# Designing a nanobody against a HigA2-like helix-turn-helix protein

The target is a HigA2-like helix-turn-helix domain-containing protein from a Poribacteria bacterium, possibly just one domain of it. The binder is a 126-residue nanobody.

Target sequence: MKKEKKKIKKSSIDAFNDSADSNSDEAFIKTRFAVIIRDVMIERGLEGGKAAETLDINKSEADALLKGKFSDFSLGCLLSLLDRLDIYVEFVVHEIPPGEPPKGLRISTSF

Starting binder: EVQLVESGGGLVQAGDSLRLSCTASGRTSGNDLYAWFRQAPGKEREFVSVIVPSSGVTDYADSVRGRFSISADSAKNTVYLQMNSLKPEDTAVYYCAVGLVEGNTVYLGFRSIKHWGQGTQVTVSS

A model of the two together, with the target as the first chain:
């Protein structure tokens, strides 16, 4: 069910999505991407209509990004904005050697 | 070494407001990521809000969005959580945490957070 319904077989995924790990890690990733996007917009003088055109978003959304208000943007949207700024993202997945502590997520910039 | 001290918790009524403070000592960068978490009795610690003080970038858990506001005062090395329209469900110990930046790398991830405050109790009675 259920909540019924299909919810029961989706409940382990729902529980994972509600966990501190899932909620905080996604927010932290989005926060770092947002900082990069905002910093690049400021460096390149992208604001108002120019930013909206470059990023293919409306002016209100461009203004929100410059103010650090990114919570309405999905992670996928932030990745698309990075792409429109000509910033490519590479994901590298490592296996942690046995006996070593968890390392968590890391984001490094080349610039 | 970074140390975090929370304050501002207390007992309040539903609908009231509280402001929590998290003062950092030993930190070296405004680009560090600060977060608030909370833990109710018998429940897992859950994410509440995050800020990067140097940029003002913030985010919130859905359960507190629109009611809580996170901010920073870099001159005082302090991060604040303004909690408005409090509900009994907000009752918890609130913890401050920091994710440090080293060079061009920021260390994210709940499992890798090493620097936590001692916590401050918030109790909201109906």
């Amino acid at each position: 069910m259920k909540k019924e319904k299909k919810k029961i077989k989706k409940s382990s995924i729902d529980a994972f999505n509600d966990s501190a790990d899932s909620n905080s890690d996604e927010a932290f990733i989005k926060t770092r991407f947002a900082v990069i996007i905002r910093d690049v917009m400021i460096e390149r003088g992208l604001e108002g209509g120019k930013a909206a055109e470059t990023l293919d978003i409306n002016k209100s959304e461009a203004d929100a990004l410059l103010k650090g208000k990114f919570s309405d943007f999905s992670l996928g949207c932030l990745l698309s904005l990075l792409d429109r700024l000509d910033i490519y993202v590479e994901f590298v997945v490592h296996e942690i050697p046995p006996g070593e502590p968890p390392k968590g997520l890391r984001i490094s910039t080349s610039f | 070494e970074v140390q975090l001290v929370e304050s501002g918790g207390g007992l309040v009524q539903a609908g009231d407001s509280l402001r929590l403070s998290c003062t950092a000592s030993g930190r070296t960068s405004g680009n560090d990521l600060y977060a608030w978490f909370r833990q109710a009795p018998g429940k897992e610690r859950e994410f509440v809000s995050v800020i990067v003080p140097s940029s003002g970038v913030t985010d919130y858990a859905d359960s507190v969005r629109g009611r809580f506001s996170i901010s920073a005062d870099s001159a005082k090395n302090t991060v604040y959580l303004q909690m408005n329209s409090l509900k009994p469900e907000d009752t918890a110990v609130y913890y401050c945490a920091v994710g440090l930046v080293e060079g061009n790398t920021v260390y994210l991830g709940f499992r890798s957070i090493k620097h936590w405050g001692q916590g401050t109790q918030v109790t909201v009675s109906s």

The site combines a helical surface around target F28, a loop carrying target F70 and S71, and a strand from target L105 to S108. The binder's CDR1, CDR2 and framework meet the helical surface, CDR2 also reaches the loop, and CDR3 pairs with the strand. Numbering is sequential along each chain and follows no antibody scheme.

Every structure and change in binding described here is computed, not measured. Each mutant is compared with the parent sequence, the best design up to that point.

## 1. T105→S

Binder T105, in CDR3, lies against target R106 and hydrogen-bonds to target S108. With serine here, predicted binding is essentially unchanged, and the parent sequence stays. Both contacts survive, which suggests that threonine's methyl group is dispensable.

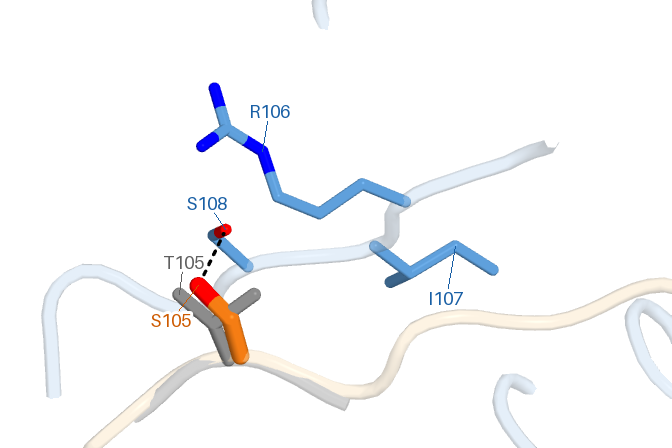
T105→S beside target R106, I107 and S108, with the old side chain gray, the new one orange and target residues blue. Only one of the repeated predictions is pictured each time, with dashes for its possible hydrogen bonds; the description keeps to bonds found in a majority of the models.

## 2. V52→I + G56→R + G109→L

In CDR2, V52 touches target V35, while G56 grazes target K67 and G68. G109, in CDR3, only brushes target D25, F28 and L105.

The mutant comes out behind in the prediction and is dropped. It yields no reliable bound structure, so there are no new contacts to read. Replacing either glycine could crowd the interface or restrict a loop, but the replacements cannot be judged separately.

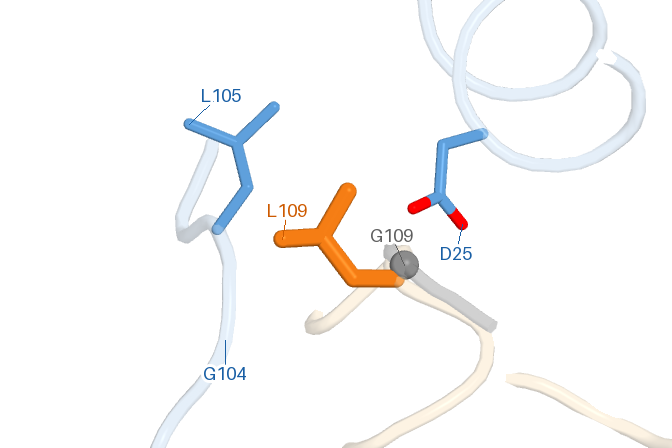
G109→L with target D25, G104 and L105.

## 3. L33→F + D59→Y

L33, in CDR1, rests on target F28, and D59, in CDR2, lies against target F70 and S71. The pair ranks about level with the parent sequence and is not kept.

F33 extends to target T31 and R32. Y59 adds contact with target A27 and K30, including a hydrogen bond to the lysine. Meanwhile binder V57 loses target T31 and binder F110 loses target A20, so gains and losses may cancel.

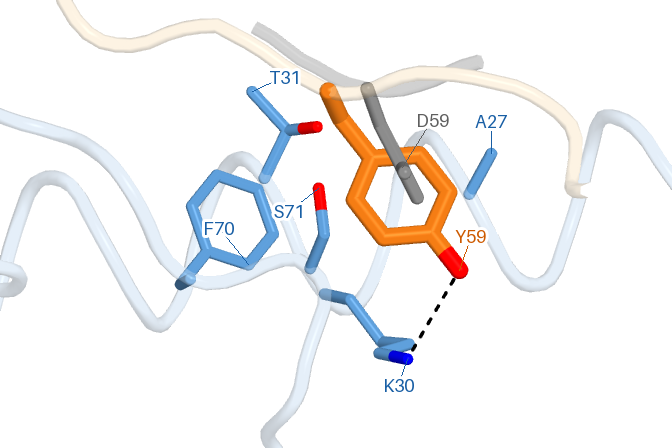
D59→Y with target A27, K30, T31, F70 and S71.

## 4. V57→I + Y107→R + S112→N

V57, in CDR2, contacts target T31, V35 and F70. In CDR3, Y107 leans on target R106, and S112 skims target K103 and G104. Predicted binding hardly moves, so the parent sequence stands.

I57 also reaches target A34 and G68, N112 settles against target G104, and R107 hydrogen-bonds to the backbone of target K103. However, R107 puts a positive charge beside target R106, and binder T58 loses its backbone hydrogen bond to target G68. These costs plausibly offset the additions.

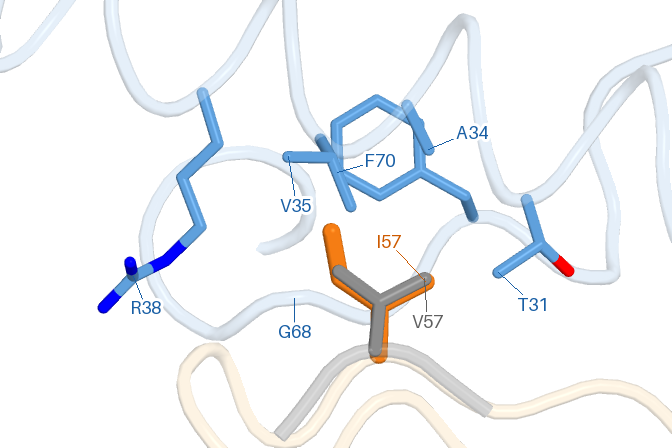
V57→I with target T31, A34, V35, R38, G68 and F70.

## 5. F110→N

F110, in CDR3, covers target A20 and D21, and its backbone hydrogen-bonds to target D25. The mutant performs much like the parent sequence in silico and is not adopted.

N110 makes only glancing contact with target D25 and F28, and the bond between binder T58 and target G68 is lost. The contacts do not explain the tie, though it suggests that this ring is not essential.

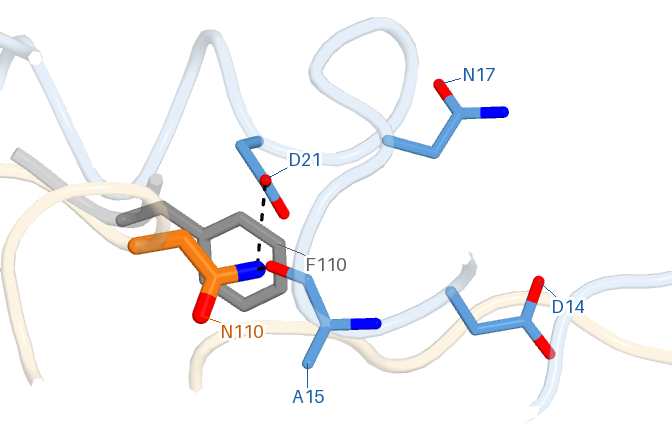
F110→N, with the old binder laid onto the new pose, and target D14, A15, N17 and D21.

## 6. V52→I + T105→S + Y107→R

V52 sits on target V35, T105 contacts target R106 and S108, and Y107 lies along target R106. Predicted binding is again about the same, and nothing is carried forward.

I52 adds target T31, S105 keeps threonine's contacts, and R107 again bonds to the backbone of target K103 while sitting near a like charge. Binder T58 loses its bond to target G68. Isoleucine can evidently fit at position 52, which shifts suspicion in mutant 2 toward the glycine replacements.

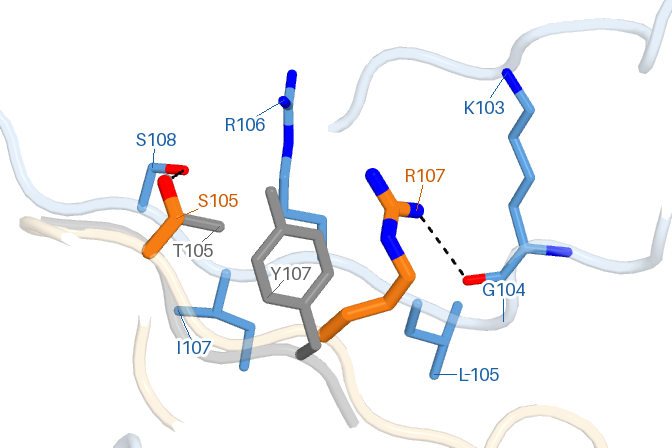
T105→S and Y107→R with target K103, G104, L105, R106, I107 and S108.

## 7. V50→W

V50, in CDR2, is one of several hydrophobic binder residues gathered around target F28. Tryptophan is predicted to weaken binding greatly and is discarded. The complex can no longer be modelled with confidence, probably because the large indole has no room in this cluster.

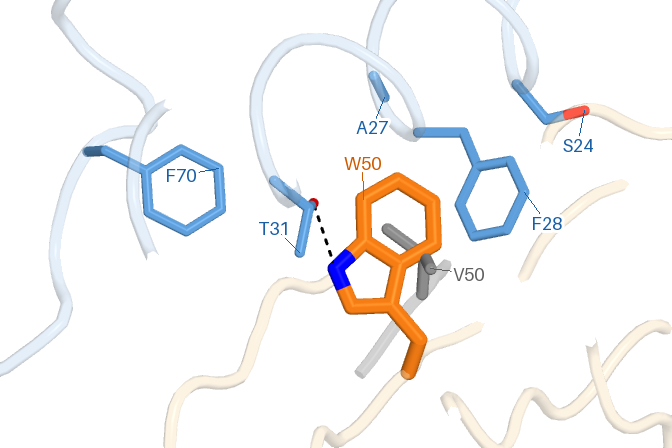
V50→W with target S24, A27, F28, T31 and F70.

## 8. V50→S

The same valine, lying against target F28, now becomes small and polar. This mutant ranks worse, so valine stays.

Again no dependable bound structure emerges. Serine would remove nonpolar surface and put a hydroxyl beside an aromatic ring. Together, the two replacements suggest that position 50 needs a hydrophobic side chain of modest size.

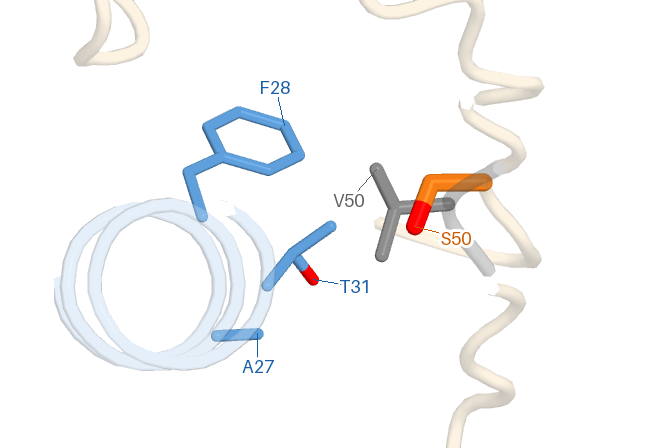
V50→S with target A27, F28 and T31.

## 9. S55→G + N104→H

S55, in CDR2, lightly touches target V35 and R38. N104, in CDR3, hydrogen-bonds to the backbone of target T109, partly through its own backbone. The prediction shows no real difference, and the parent sequence is retained.

G55 still grazes target R38. H104 preserves the backbone pairing with target T109 and bonds to the backbone of target F111. Main-chain pairing can survive a side-chain replacement, which may explain the tolerance.

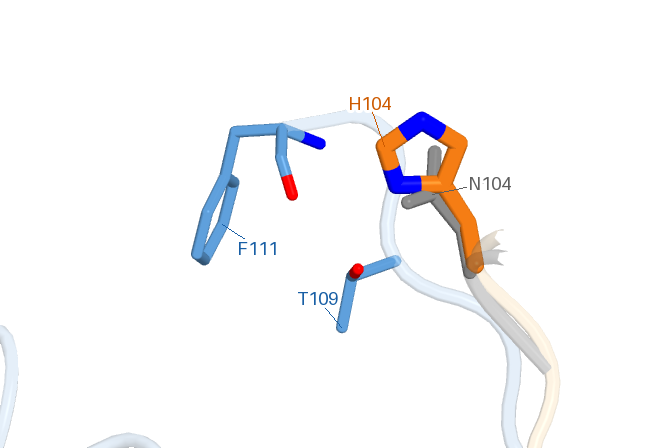
N104→H with target T109 and F111.

## 10. L33→F + D59→M

L33 contacts target F28, and D59 contacts target F70 and S71. This mutant comes out ahead in the prediction and becomes the parent sequence.

F33 stays on target F28, while M59 lies against target K30 and F70. Elsewhere, binder D32 forms a salt bridge with target R32, V50 gains target T31 and V57 gains target A34, although binder R65 loses its hydrogen bond to target S71.

Mutant 3 differs only at position 59, so alongside F33 the prediction prefers methionine to tyrosine. A flexible nonpolar chain may fit better between the target's phenylalanine ring and the aliphatic part of its lysine. What F33 contributes alone remains unknown.

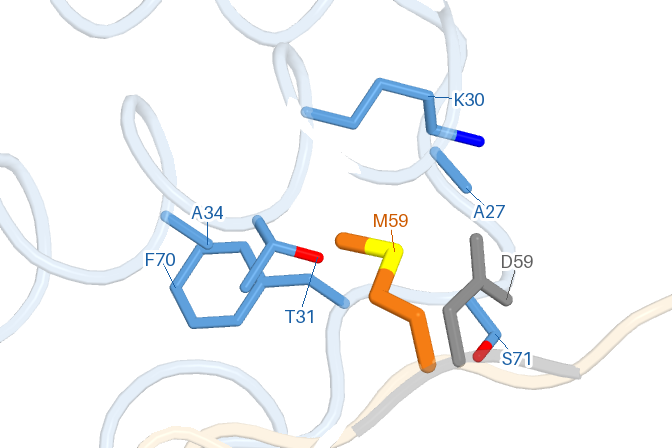
D59→M with target A27, K30, T31, A34, F70 and S71.

## 11. G99→N

G99, in CDR3, has no lasting contact with the target. With asparagine, predicted binding is improved, and this mutant is the new parent sequence.

N99 makes no consistent target contact either. Binder F33 now reaches target T31 and R32, and the backbone of binder N104 bonds to target R32, while binder D32 loses its salt bridge. The effect is probably indirect: asparagine may restrain CDR3 or reposition neighbouring side chains.

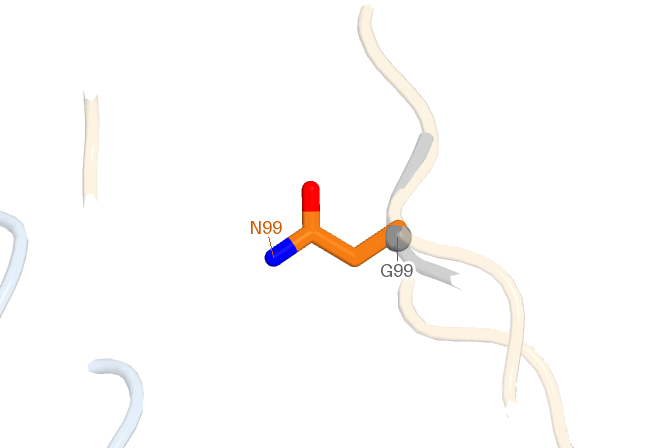
G99→N, with no target residue close enough to be drawn.

## 12. V52→I + S55→A + G109→R

V52 touches target V35, the backbone of S55 now bonds to target R38, and G109 brushes target D25 and F28. The mutant underperforms by a wide margin in silico and is set aside.

No trustworthy bound structure is found. Isoleucine at 52 and glycine at 55 were tolerated earlier, so G109→R is the likeliest cause, perhaps through crowding, though it is not tested alone.

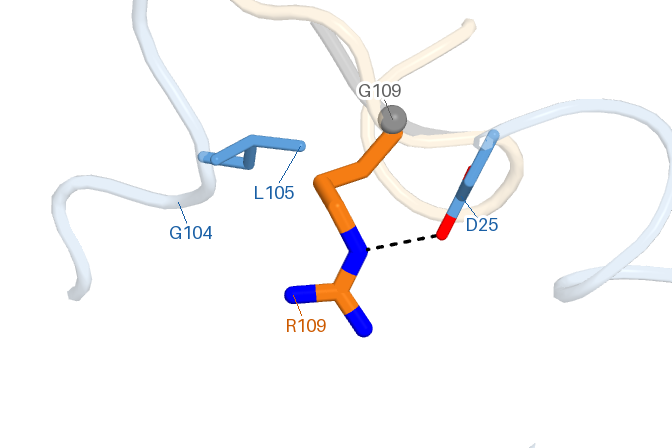
G109→R with target D25, G104 and L105.

## 13. F33→L + N104→F + G109→Y

F33 lies on target T31 and R32, N104 makes backbone hydrogen bonds with target R32 and T109, and G109 skims target D25 and F28. Predicted binding is sharply reduced, and the parent sequence stays.

L33 contacts target F28, T31 and R32, and Y109 meets target G104. F104, however, loses both hydrogen bonds and only grazes target I107, S108 and T109. A bulky residue at 109 may disturb the pairing of CDR3 with the target, but the other replacements could contribute.

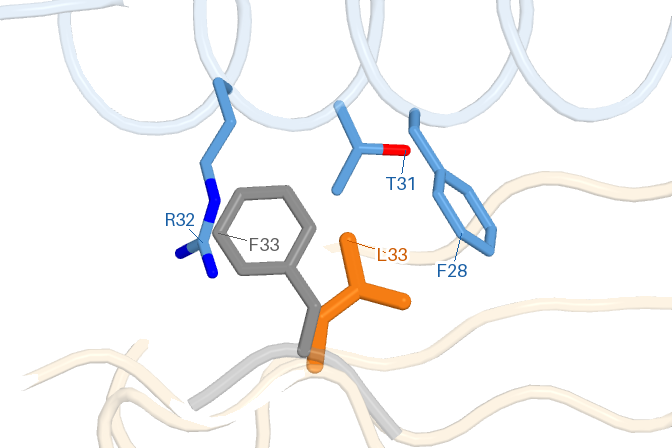
F33→L with target F28, T31 and R32.

## 14. S55→R + L108→F

The backbone of S55 bonds to target R38. L108, in CDR3, nestles among target F28, I29, L105 and I107 and pairs with the backbone of target L105. The mutant ranks worse and is not kept.

R55 touches target V35 and forms a salt bridge with target D39, but the bond to target R38 disappears. F108 trades target I29 for R32 and keeps the backbone pairing. An exposed salt bridge often earns little, and arginine may be unwelcome near target R38, but this pair does not separate the two replacements.

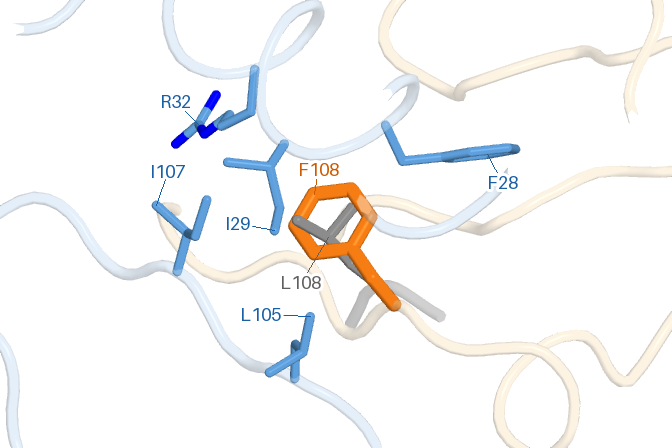
L108→F with target F28, I29, R32, L105 and I107.

## 15. N104→Y + R111→L

N104 bonds through its backbone to target R32 and T109, and R111, also in CDR3, rests against target P102. Predicted binding is practically unchanged, so neither replacement is kept.

Y104 loses the bond to target R32 but still pairs with target T109 and lies against target F111. L111 only brushes target D21 and P102. Position 104 can thus hold an aromatic ring, which points further toward G109→Y in mutant 13.

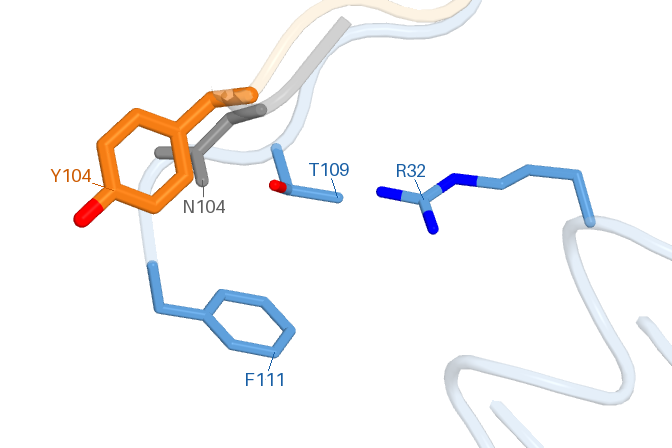
N104→Y with target R32, T109 and F111.

## 16. T105→S + V106→T + L108→F

T105 contacts target R106 and S108. V106 touches target R32 and pairs with the backbone of target I107, while L108 sits among target F28, I29, L105 and I107. The mutant outperforms the parent sequence in silico and takes its place.

S105 keeps the hydrogen bond to target S108. T106 gives up target R32, and F108 now lies against that arginine and target I107. Both keep their backbone pairing, and binder Y107 gains target K103 and G104.

A ring beside arginine can make a favorable cation–π interaction, and threonine suits a strand, but no single replacement can take the credit. Since F108 is also in mutant 14, that loss may stem from R55, or F108 may need these new neighbours.

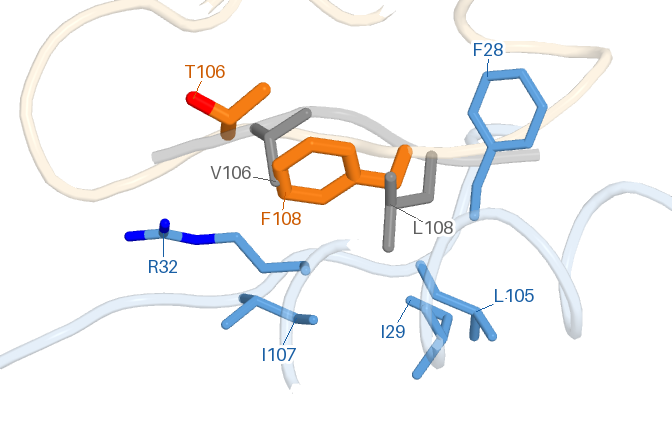
L108→F and V106→T with target F28, I29, R32, L105 and I107.

## The final design and what the target favors

Mutant 16 is the best design overall and ranks far better than the start in predicted binding. It carries L33→F + D59→M + G99→N + T105→S + V106→T + L108→F.

Final binder: EVQLVESGGGLVQAGDSLRLSCTASGRTSGNDFYAWFRQAPGKEREFVSVIVPSSGVTMYADSVRGRFSISADSAKNTVYLQMNSLKPEDTAVYYCAVNLVEGNSTYFGFRSIKHWGQGTQVTVSS

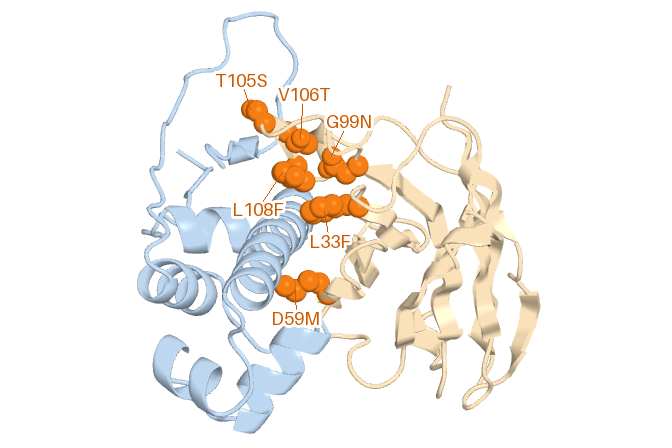
The final complex, with the target pale blue, the binder pale orange and side chains that differ from the start as orange spheres.

The predictions favor a hydrophobic face over the target's helical surface. Binder F33, A35, F37, F47 and I113 surround target F28, now joined by N99, while V50 meets target T31, and V52 and V57 cover target V35. Position 50 does best with a compact nonpolar side chain. At 59, flexible methionine suits target K30 and F70, and at 99 asparagine is preferred to glycine.

They also favor keeping CDR3 paired with the target's backbone, with binder 104, 106 and 108 bonded to target T109, I107 and L105. Position 104 accepts varied side chains, 105 works with a small hydroxyl-bearing one facing target S108, and phenylalanine at 108 fits against target R32 when accompanied by S105 and T106.

The predictions disfavor both tryptophan and serine at binder position 50. Less certainly, they argue against arginine at 55 and against bulky replacements of binder G109, since every mutant carrying one falls behind.